User: The target is a bacterial VapC family toxin from a type II toxin-antitoxin system.

Target sequence: MKYLLDTHTYLWILFEPENLSKKVLRIVENSENELYMSVASSWEMIIKFKIGKLNLRHSPAKIISESLVAIDCKILEITMAHTFGLLNLPDLHKDPFDRILVCQSNHEKLPIITKDSLITQYKVNAIW

Starting nanobody, numbered sequentially along the chain: EVQLVESGGGVVQPGRSLRLSCAASGFTIRLSNMHWVRQAPGKGLEWIGNIEFLGLTFYNPSLKSLVTISRDDSTNTLYLQMNSLRAEDTAIYYCARDKKGGWGSPSGIEYLDSWGKGTLVTVSS

This is the structural model for those sequences.
Amino acid sequence: MKYLLDTHTYLWILFEPENLSKKVLRIVENSENELYMSVASSWEMIIKFKIGKLNLRHSPAKIISESLVAIDCKILEITMAHTFGLLNLPDLHKDPFDRILVCQSNHEKLPIITKDSLITQYKVNAIW
Amino acid sequence: EVQLVESGGGVVQPGRSLRLSCAASGFTIRLSNMHWVRQAPGKGLEWIGNIEFLGLTFYNPSLKSLVTISRDDSTNTLYLQMNSLRAEDTAIYYCARDKKGGWGSPSGIEYLDSWGKGTLVTVSS
Repeated sequence: MKYLLDTHTYLWILFEPENLSKKVLRIVENSENELYMSVASSWEMIIKFKIGKLNLRHSPAKIISESLVAIDCKILEITMAHTFGLLNLPDLHKDPFDRILVCQSNHEKLPIITKDSLITQYKVNAIW
Repeated sequence: EVQLVESGGGVVQPGRSLRLSCAASGFTIRLSNMHWVRQAPGKGLEWIGNIEFLGLTFYNPSLKSLVTISRDDSTNTLYLQMNSLRAEDTAIYYCARDKKGGWGSPSGIEYLDSWGKGTLVTVSS
């Protein structure tokens, strides 16, 4: 199975697995599953780190580069088709990173692993 | 009850390699952020590196090429491989558990809540 991670789920997988549900933990530990991290999550992490909203012991670039190898995480790039999905996405909240993740999840047919109630309000296949 | 027991220290000649072990009990090392830290005689604590839940590792930049951290989940054991040992590597080596993952300040030593008693490594000719 292929899954898209939201930004917090990605960080919890790396650093605080006790915050994962038993279901998500099984998904992450099953080597047959493919985990995707969006470029949008990389962008969000860098912005929040620089403005002091995300405190990490290592730079986001270091974390991301090391995690691609350590957890075999795949990168999902943002395409024009993903951004076009925003035209029909209801304005349920304002976070542009969450909104593009929803569009990517729907367009690529990747269930999104997220606990965020703001993401689950959209028509999206959310897993937790 | 959480316990960490280091072993594998001793006297070793410069240029040689040494592997230290840390046997963990009372918790599952696989789900933990584990660290190696050392203290040379008369010096403060120096962070060596850590290993996170899924094997993501980080190292002190000054030691990165000389050390490797690994673990064996089946025996609940953490390892520190040290290569090309030098006299300045003489220290007491500790393993420790971190109550916080990659969050917080870059050093991370202040978040270590469980420590072993240490194993002495002496590098001398």

Reply: All structures and binding changes here are computed predictions, not lab measurements.

User: The first round puts D98E into the binder's CDR3, where D98 forms a salt bridge with target R57. Gain, loss, or no real change in binding?

Reply: A large predicted loss. No reliable binding pose emerges. The charge is preserved, so glutamate's extra length may fit poorly in the loop as it stands.

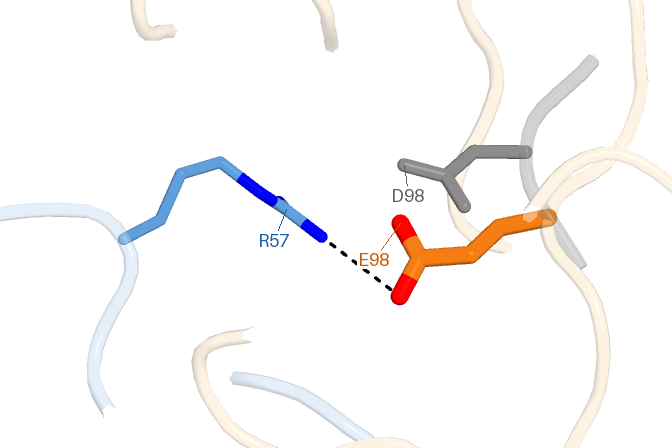
D98E beside target R57, with the old side chain gray, the new one orange and target residues blue. Only one of the repeated predictions is pictured each time, with dashes for its possible hydrogen bonds; only those that persist from model to model count as bonds in the text.

User: What happens to affinity with N33I, L56N and D98I? In CDR1, N33 grazes target R57, D98's partner. In CDR2, L56 rests against target L14, F15, E66 and A70.

Reply: Predicted affinity falls sharply, and the binder's placement becomes uncertain. Losing the salt bridge or making a hydrophobic contact polar could each hurt, but their effects cannot be separated here.

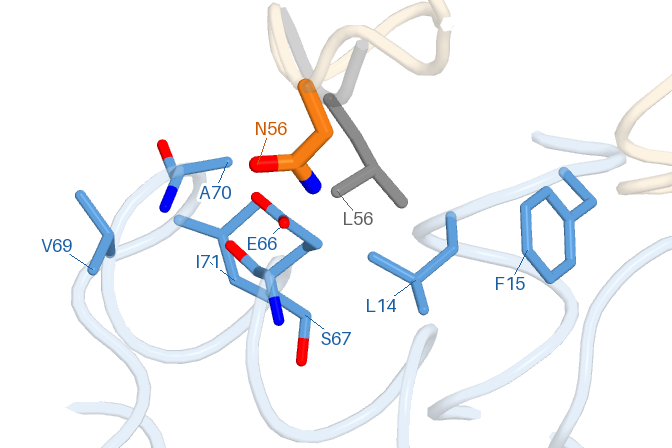
L56N laid onto the earlier pose, near target L14, F15, E66 and A70.

User: Binder F53, in CDR2, packs against target P17 and L25. Following F53H, how does binding compare with the best design so far?

Reply: It is predicted to be worse, with no dependable pose. In this setting, the smaller, more polar ring may not make up for phenylalanine's packing.

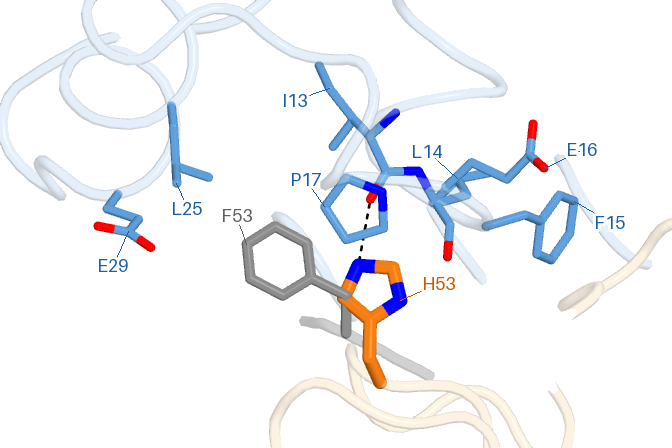
F53H among target I13, P17, L25 and E29.

User: Binder R30 pairs with target E29, binder L54 touches target I71, and binder G102 shares a backbone hydrogen bond with target R57. True or false: R30T, L54I and G102F together weaken binding.

Reply: True, predicted binding is far weaker, so the starting design stays. The pose is unresolved. A lost charge pair, altered branching or crowding at the glycine could be responsible.

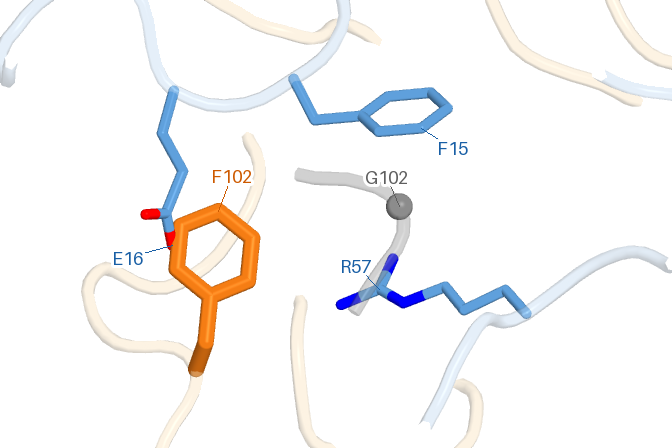
G102F laid onto the earlier pose, near target F15, E16 and R57.

User: E52 in CDR2 lies against target F15. Will the target be bound less tightly after E52M?

Reply: No, more tightly by prediction, and E52M is carried forward. M52 still meets target F15, and binder F53 gains target I13 and V28. Binder L56 loses target F15, while G102 and W103 lose hydrogen bonds to target R57. Methionine probably suits an aromatic neighbor better than a carboxylate does.

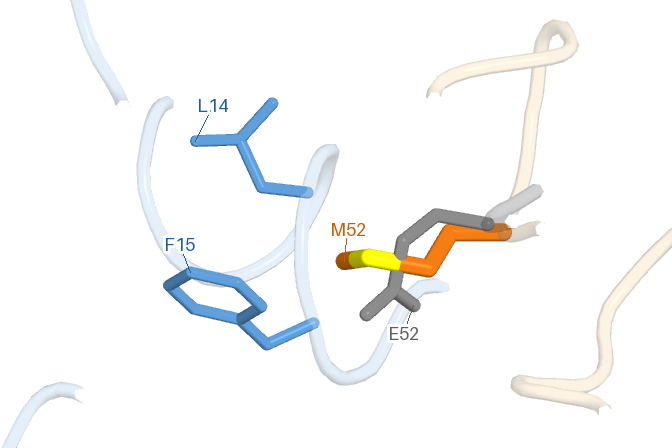
E52M beside target L14 and F15.

User: Do R30L, L31D and D98I together improve affinity? Binder R30 and D98 form salt bridges with target E29 and R57, and L31 in CDR1 touches target P17.

Reply: No, predicted affinity drops steeply, leaving no trustworthy pose. The combination removes both salt bridges and puts a charge at a nonpolar contact, any of which might matter.

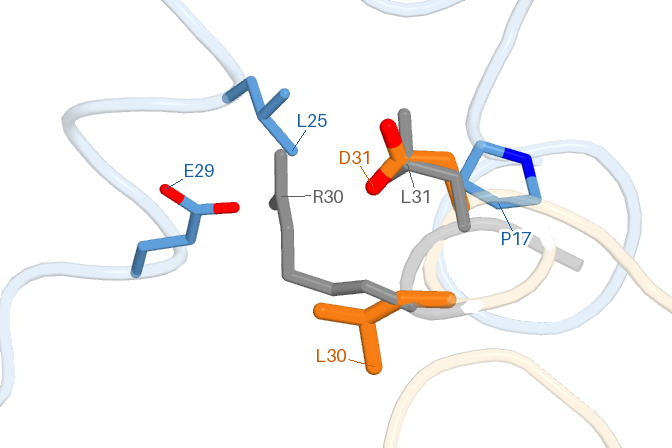
L31D and R30L near target P17, L25 and E29.

User: Say we introduce N33A, W103F and G104L. In CDR3, W103 contacts target L11, F15, E16 and L56, hydrogen bonding to E16. Binder N33 skims target R57, and G104 skims target N55, L56 and R57. Gain, loss, or no real change?

Reply: No real change is predicted, and the set is not kept. F103 meets target L11, F15 and L54, L104 brushes target N55, and A33 has no stable partner. Hydrophobic packing may suffice without tryptophan's hydrogen bond.

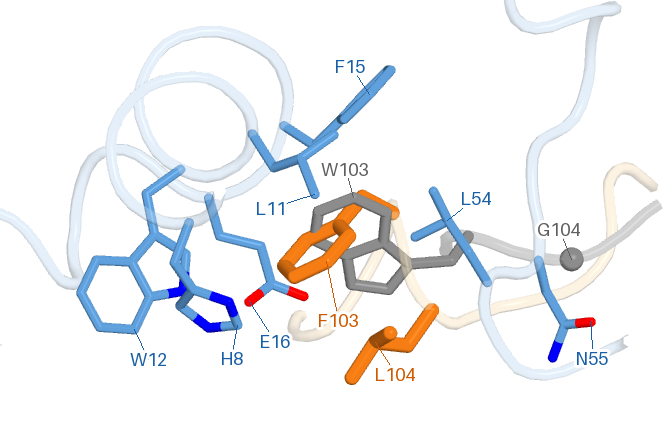
W103F and G104L near target L11, F15, E16, L54 and N55.

User: What happens to affinity when L31N replaces the binder leucine lying against target P17?

Reply: Computed affinity falls a long way. N31 only grazes target P17 and E18, and binder F53 loses target V28. A polar amide seems a poor substitute for leucine against the proline ring.

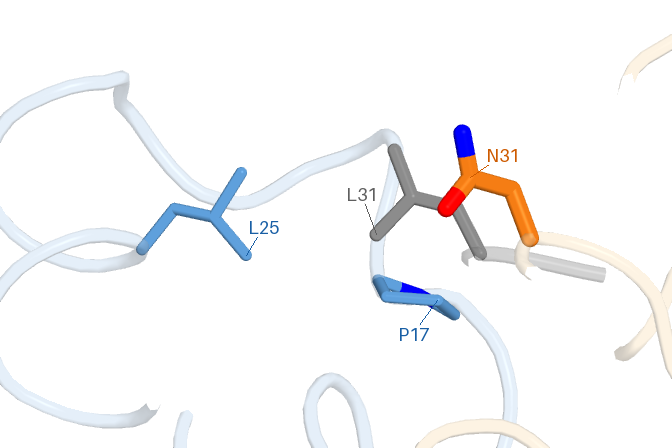
L31N beside target P17 and L25.

User: Binder F53 now contacts target I13, P17, L25, V28 and E29. Following F53H in this background, how does binding compare with the best design so far?

Reply: It is predicted to be better, so F53H joins E52M. H53 stays against target P17 and hydrogen bonds to target E29 and the I13 backbone, while binder L31 gains target L25. The same change hurts alongside E52, so M52 may seat the loop where histidine can reach these polar partners.

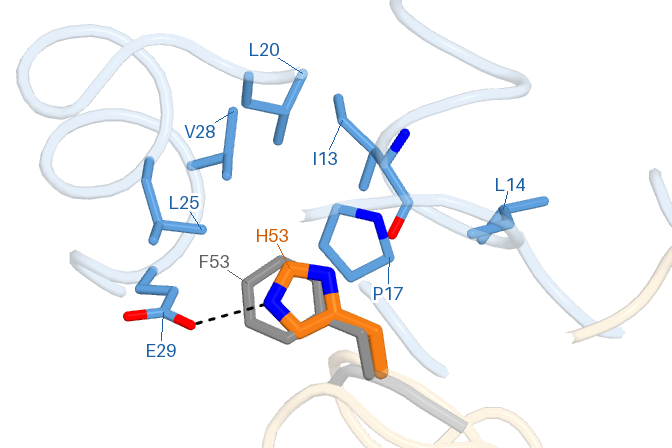
F53H among target I13, P17, L25, V28 and E29.

User: Binder L56 sits against target L14, E66, S67 and A70. True or false: L56Y weakens binding.

Reply: True, modelled binding is much weaker, with no convincing pose. Tyrosine is probably too bulky for this spot between target helices.

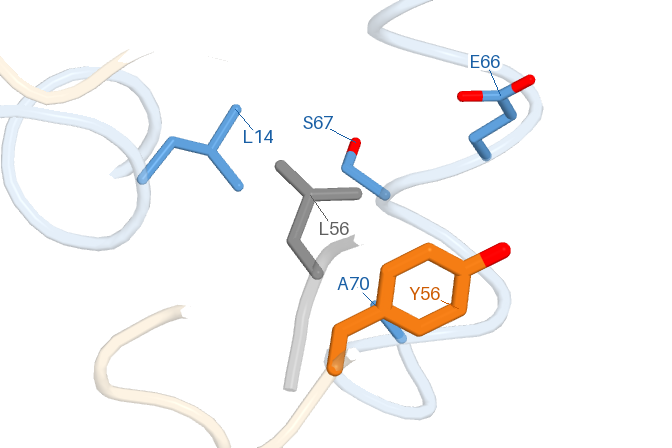
L56Y near target L14, E66, S67 and A70.

User: Binder L31 now touches target P17 and L25. Will the target be bound less tightly after L31K?

Reply: Yes, far less tightly in the prediction, and no clear pose forms. Together with L31N, this suggests that the patch needs a nonpolar partner.

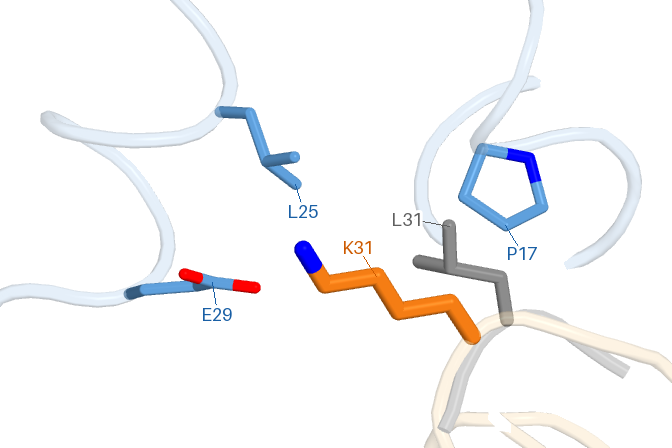
L31K near target P17, L25 and E29.

User: Does W103L improve affinity? Binder W103 lies against target L11, F15, E16, L54 and L56, with a hydrogen bond to target E16 and a backbone one to target R57.

Reply: No, predicted affinity is steady, and W103 stays. L103 retains contact with target F15 and E16 and the backbone bond to target R57. A smaller hydrophobic side chain apparently does enough here.

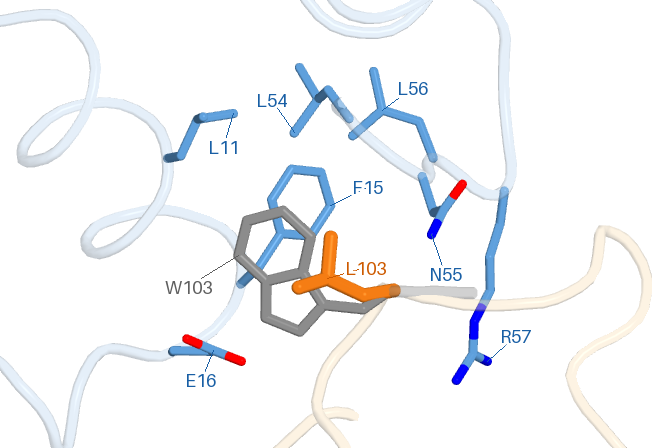
W103L among target L11, F15, E16 and R57.

User: Say we make H53Y, L54N and D98Q. Binder H53 touches target P17 and bonds to target I13 and E29, binder L54 contacts target I13, E29 and I71, and D98 pairs with target R57. Gain, loss, or no real change?

Reply: A large predicted loss, with no reliable pose to inspect. Disrupted histidine bonds, weaker hydrophobic packing and the missing charge are all plausible causes.

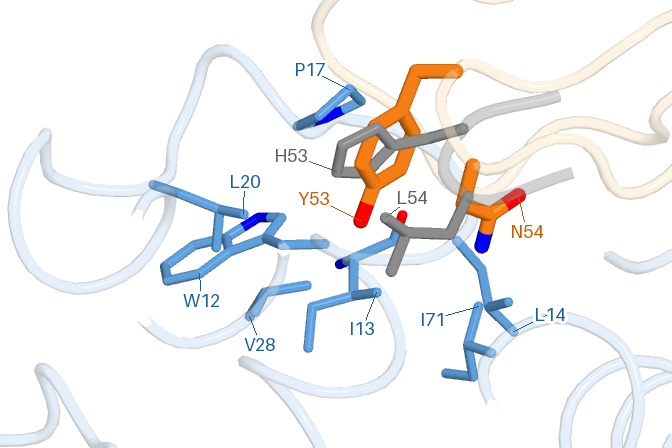
H53Y and L54N near target I13, P17, V28 and I71.

User: What happens to affinity with H53W alone, replacing the ring that touches target P17 and bonds to target I13 and E29?

Reply: Predicted affinity falls sharply. W53 spreads over target I13, P17, L20, L25, V28 and E29 but makes neither hydrogen bond. Binder L31, L54 and L56 lose target L25, E29 and L14, respectively. The larger ring likely displaces its neighbors as well as sacrificing polar bonds.

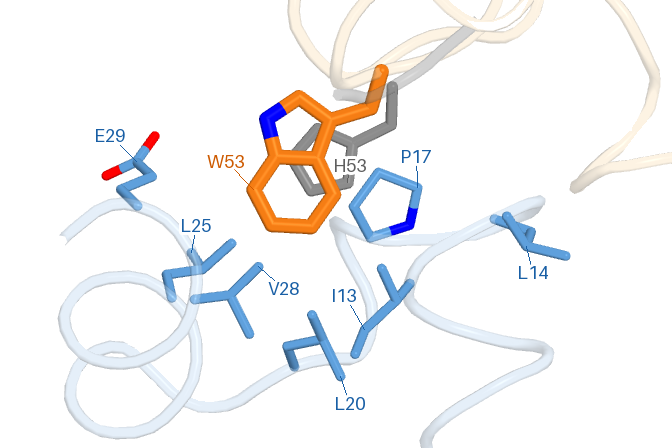
H53W among target I13, P17, L20, L25, V28 and E29.

User: Following D98A, at the binder's salt bridge to target R57, how does binding compare with the best design so far?

Reply: It is expected to be far worse. A98 makes no lasting target contact. As a lone change, this points to the value of the charge pair.

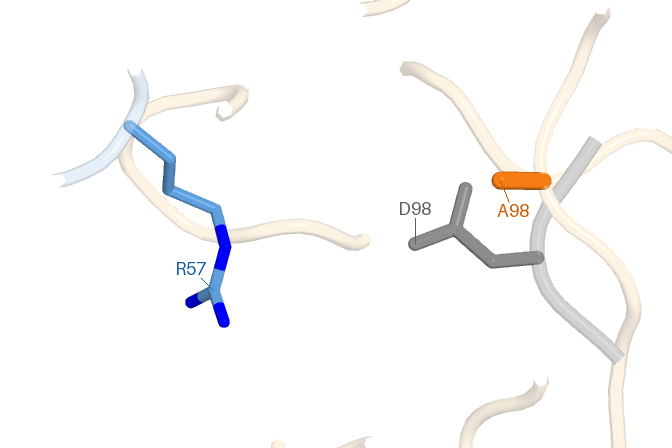
D98A beside target R57.

User: Binder D98 pairs with target R57, G104 makes backbone hydrogen bonds with target N55 and R57, and I109, also in CDR3, has no regular target contact. True or false: D98E, G104L and I109D together weaken binding.

Reply: False, predicted binding is stronger, and all three are kept. E98 holds the salt bridge, L104 only brushes target L54 and N55, and D109 has no stable partner. Binder framework residue W47 gains target H58, K100 gains target E16, and G102 makes a backbone hydrogen bond to target R57. The loop may settle differently, but no single change can take the credit, and the contacts do not explain why D98E is tolerated now.

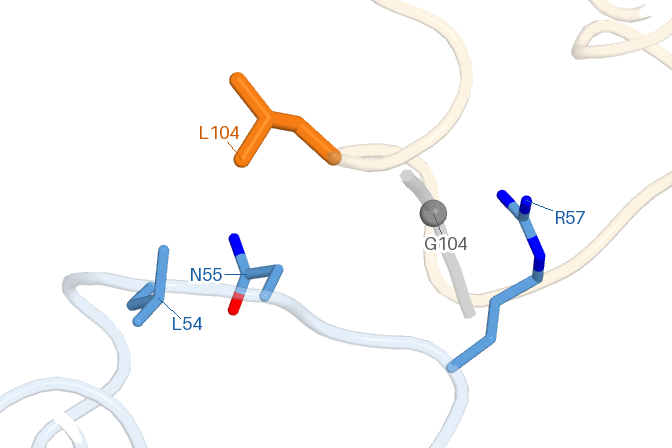
G104L near target L54, N55 and R57.

User: Which design is best overall?

Reply: The one carrying E52M, F53H, D98E, G104L and I109D. It is predicted to bind far better than the start, with moderate confidence in its modelled interface.

Final sequence: EVQLVESGGGVVQPGRSLRLSCAASGFTIRLSNMHWVRQAPGKGLEWIGNIMHLGLTFYNPSLKSLVTISRDDSTNTLYLQMNSLRAEDTAIYYCAREKKGGWLSPSGDEYLDSWGKGTLVTVSS

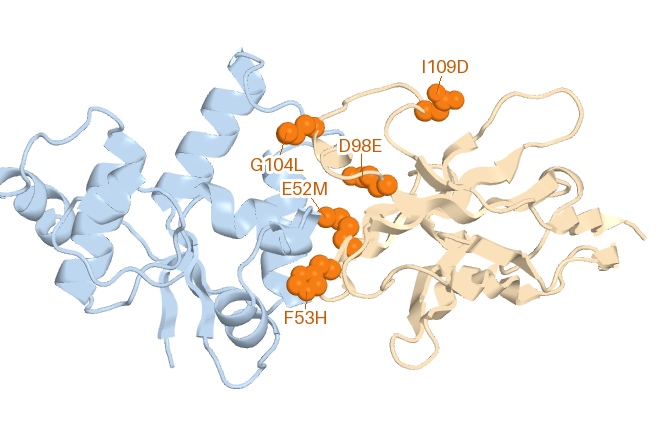
The final complex, with the target pale blue, the binder pale orange and side chains that differ from the start as orange spheres.

User: What does this target want from a binder?

Reply: The predictions favor moderately sized hydrophobic side chains against its helices: binder L31 on target P17 and L25, M52 on target L14 and F15, and binder L56 on target L14, E66, S67 and A70. With M52 present, they favor histidine at binder position 53, bonding to target E29 and the I13 backbone. Binder R30 and L54 also meet target E29, though neither is changed alone.

In CDR3, they favor an acid at 98 facing target R57, with the suitable length depending on the surrounding sequence, and a hydrophobic residue at 103 against target F15, where leucine does about as well as tryptophan.

They disfavor polar or charged residues at binder position 31, tryptophan at 53, tyrosine at 56 and loss of the charge at 98.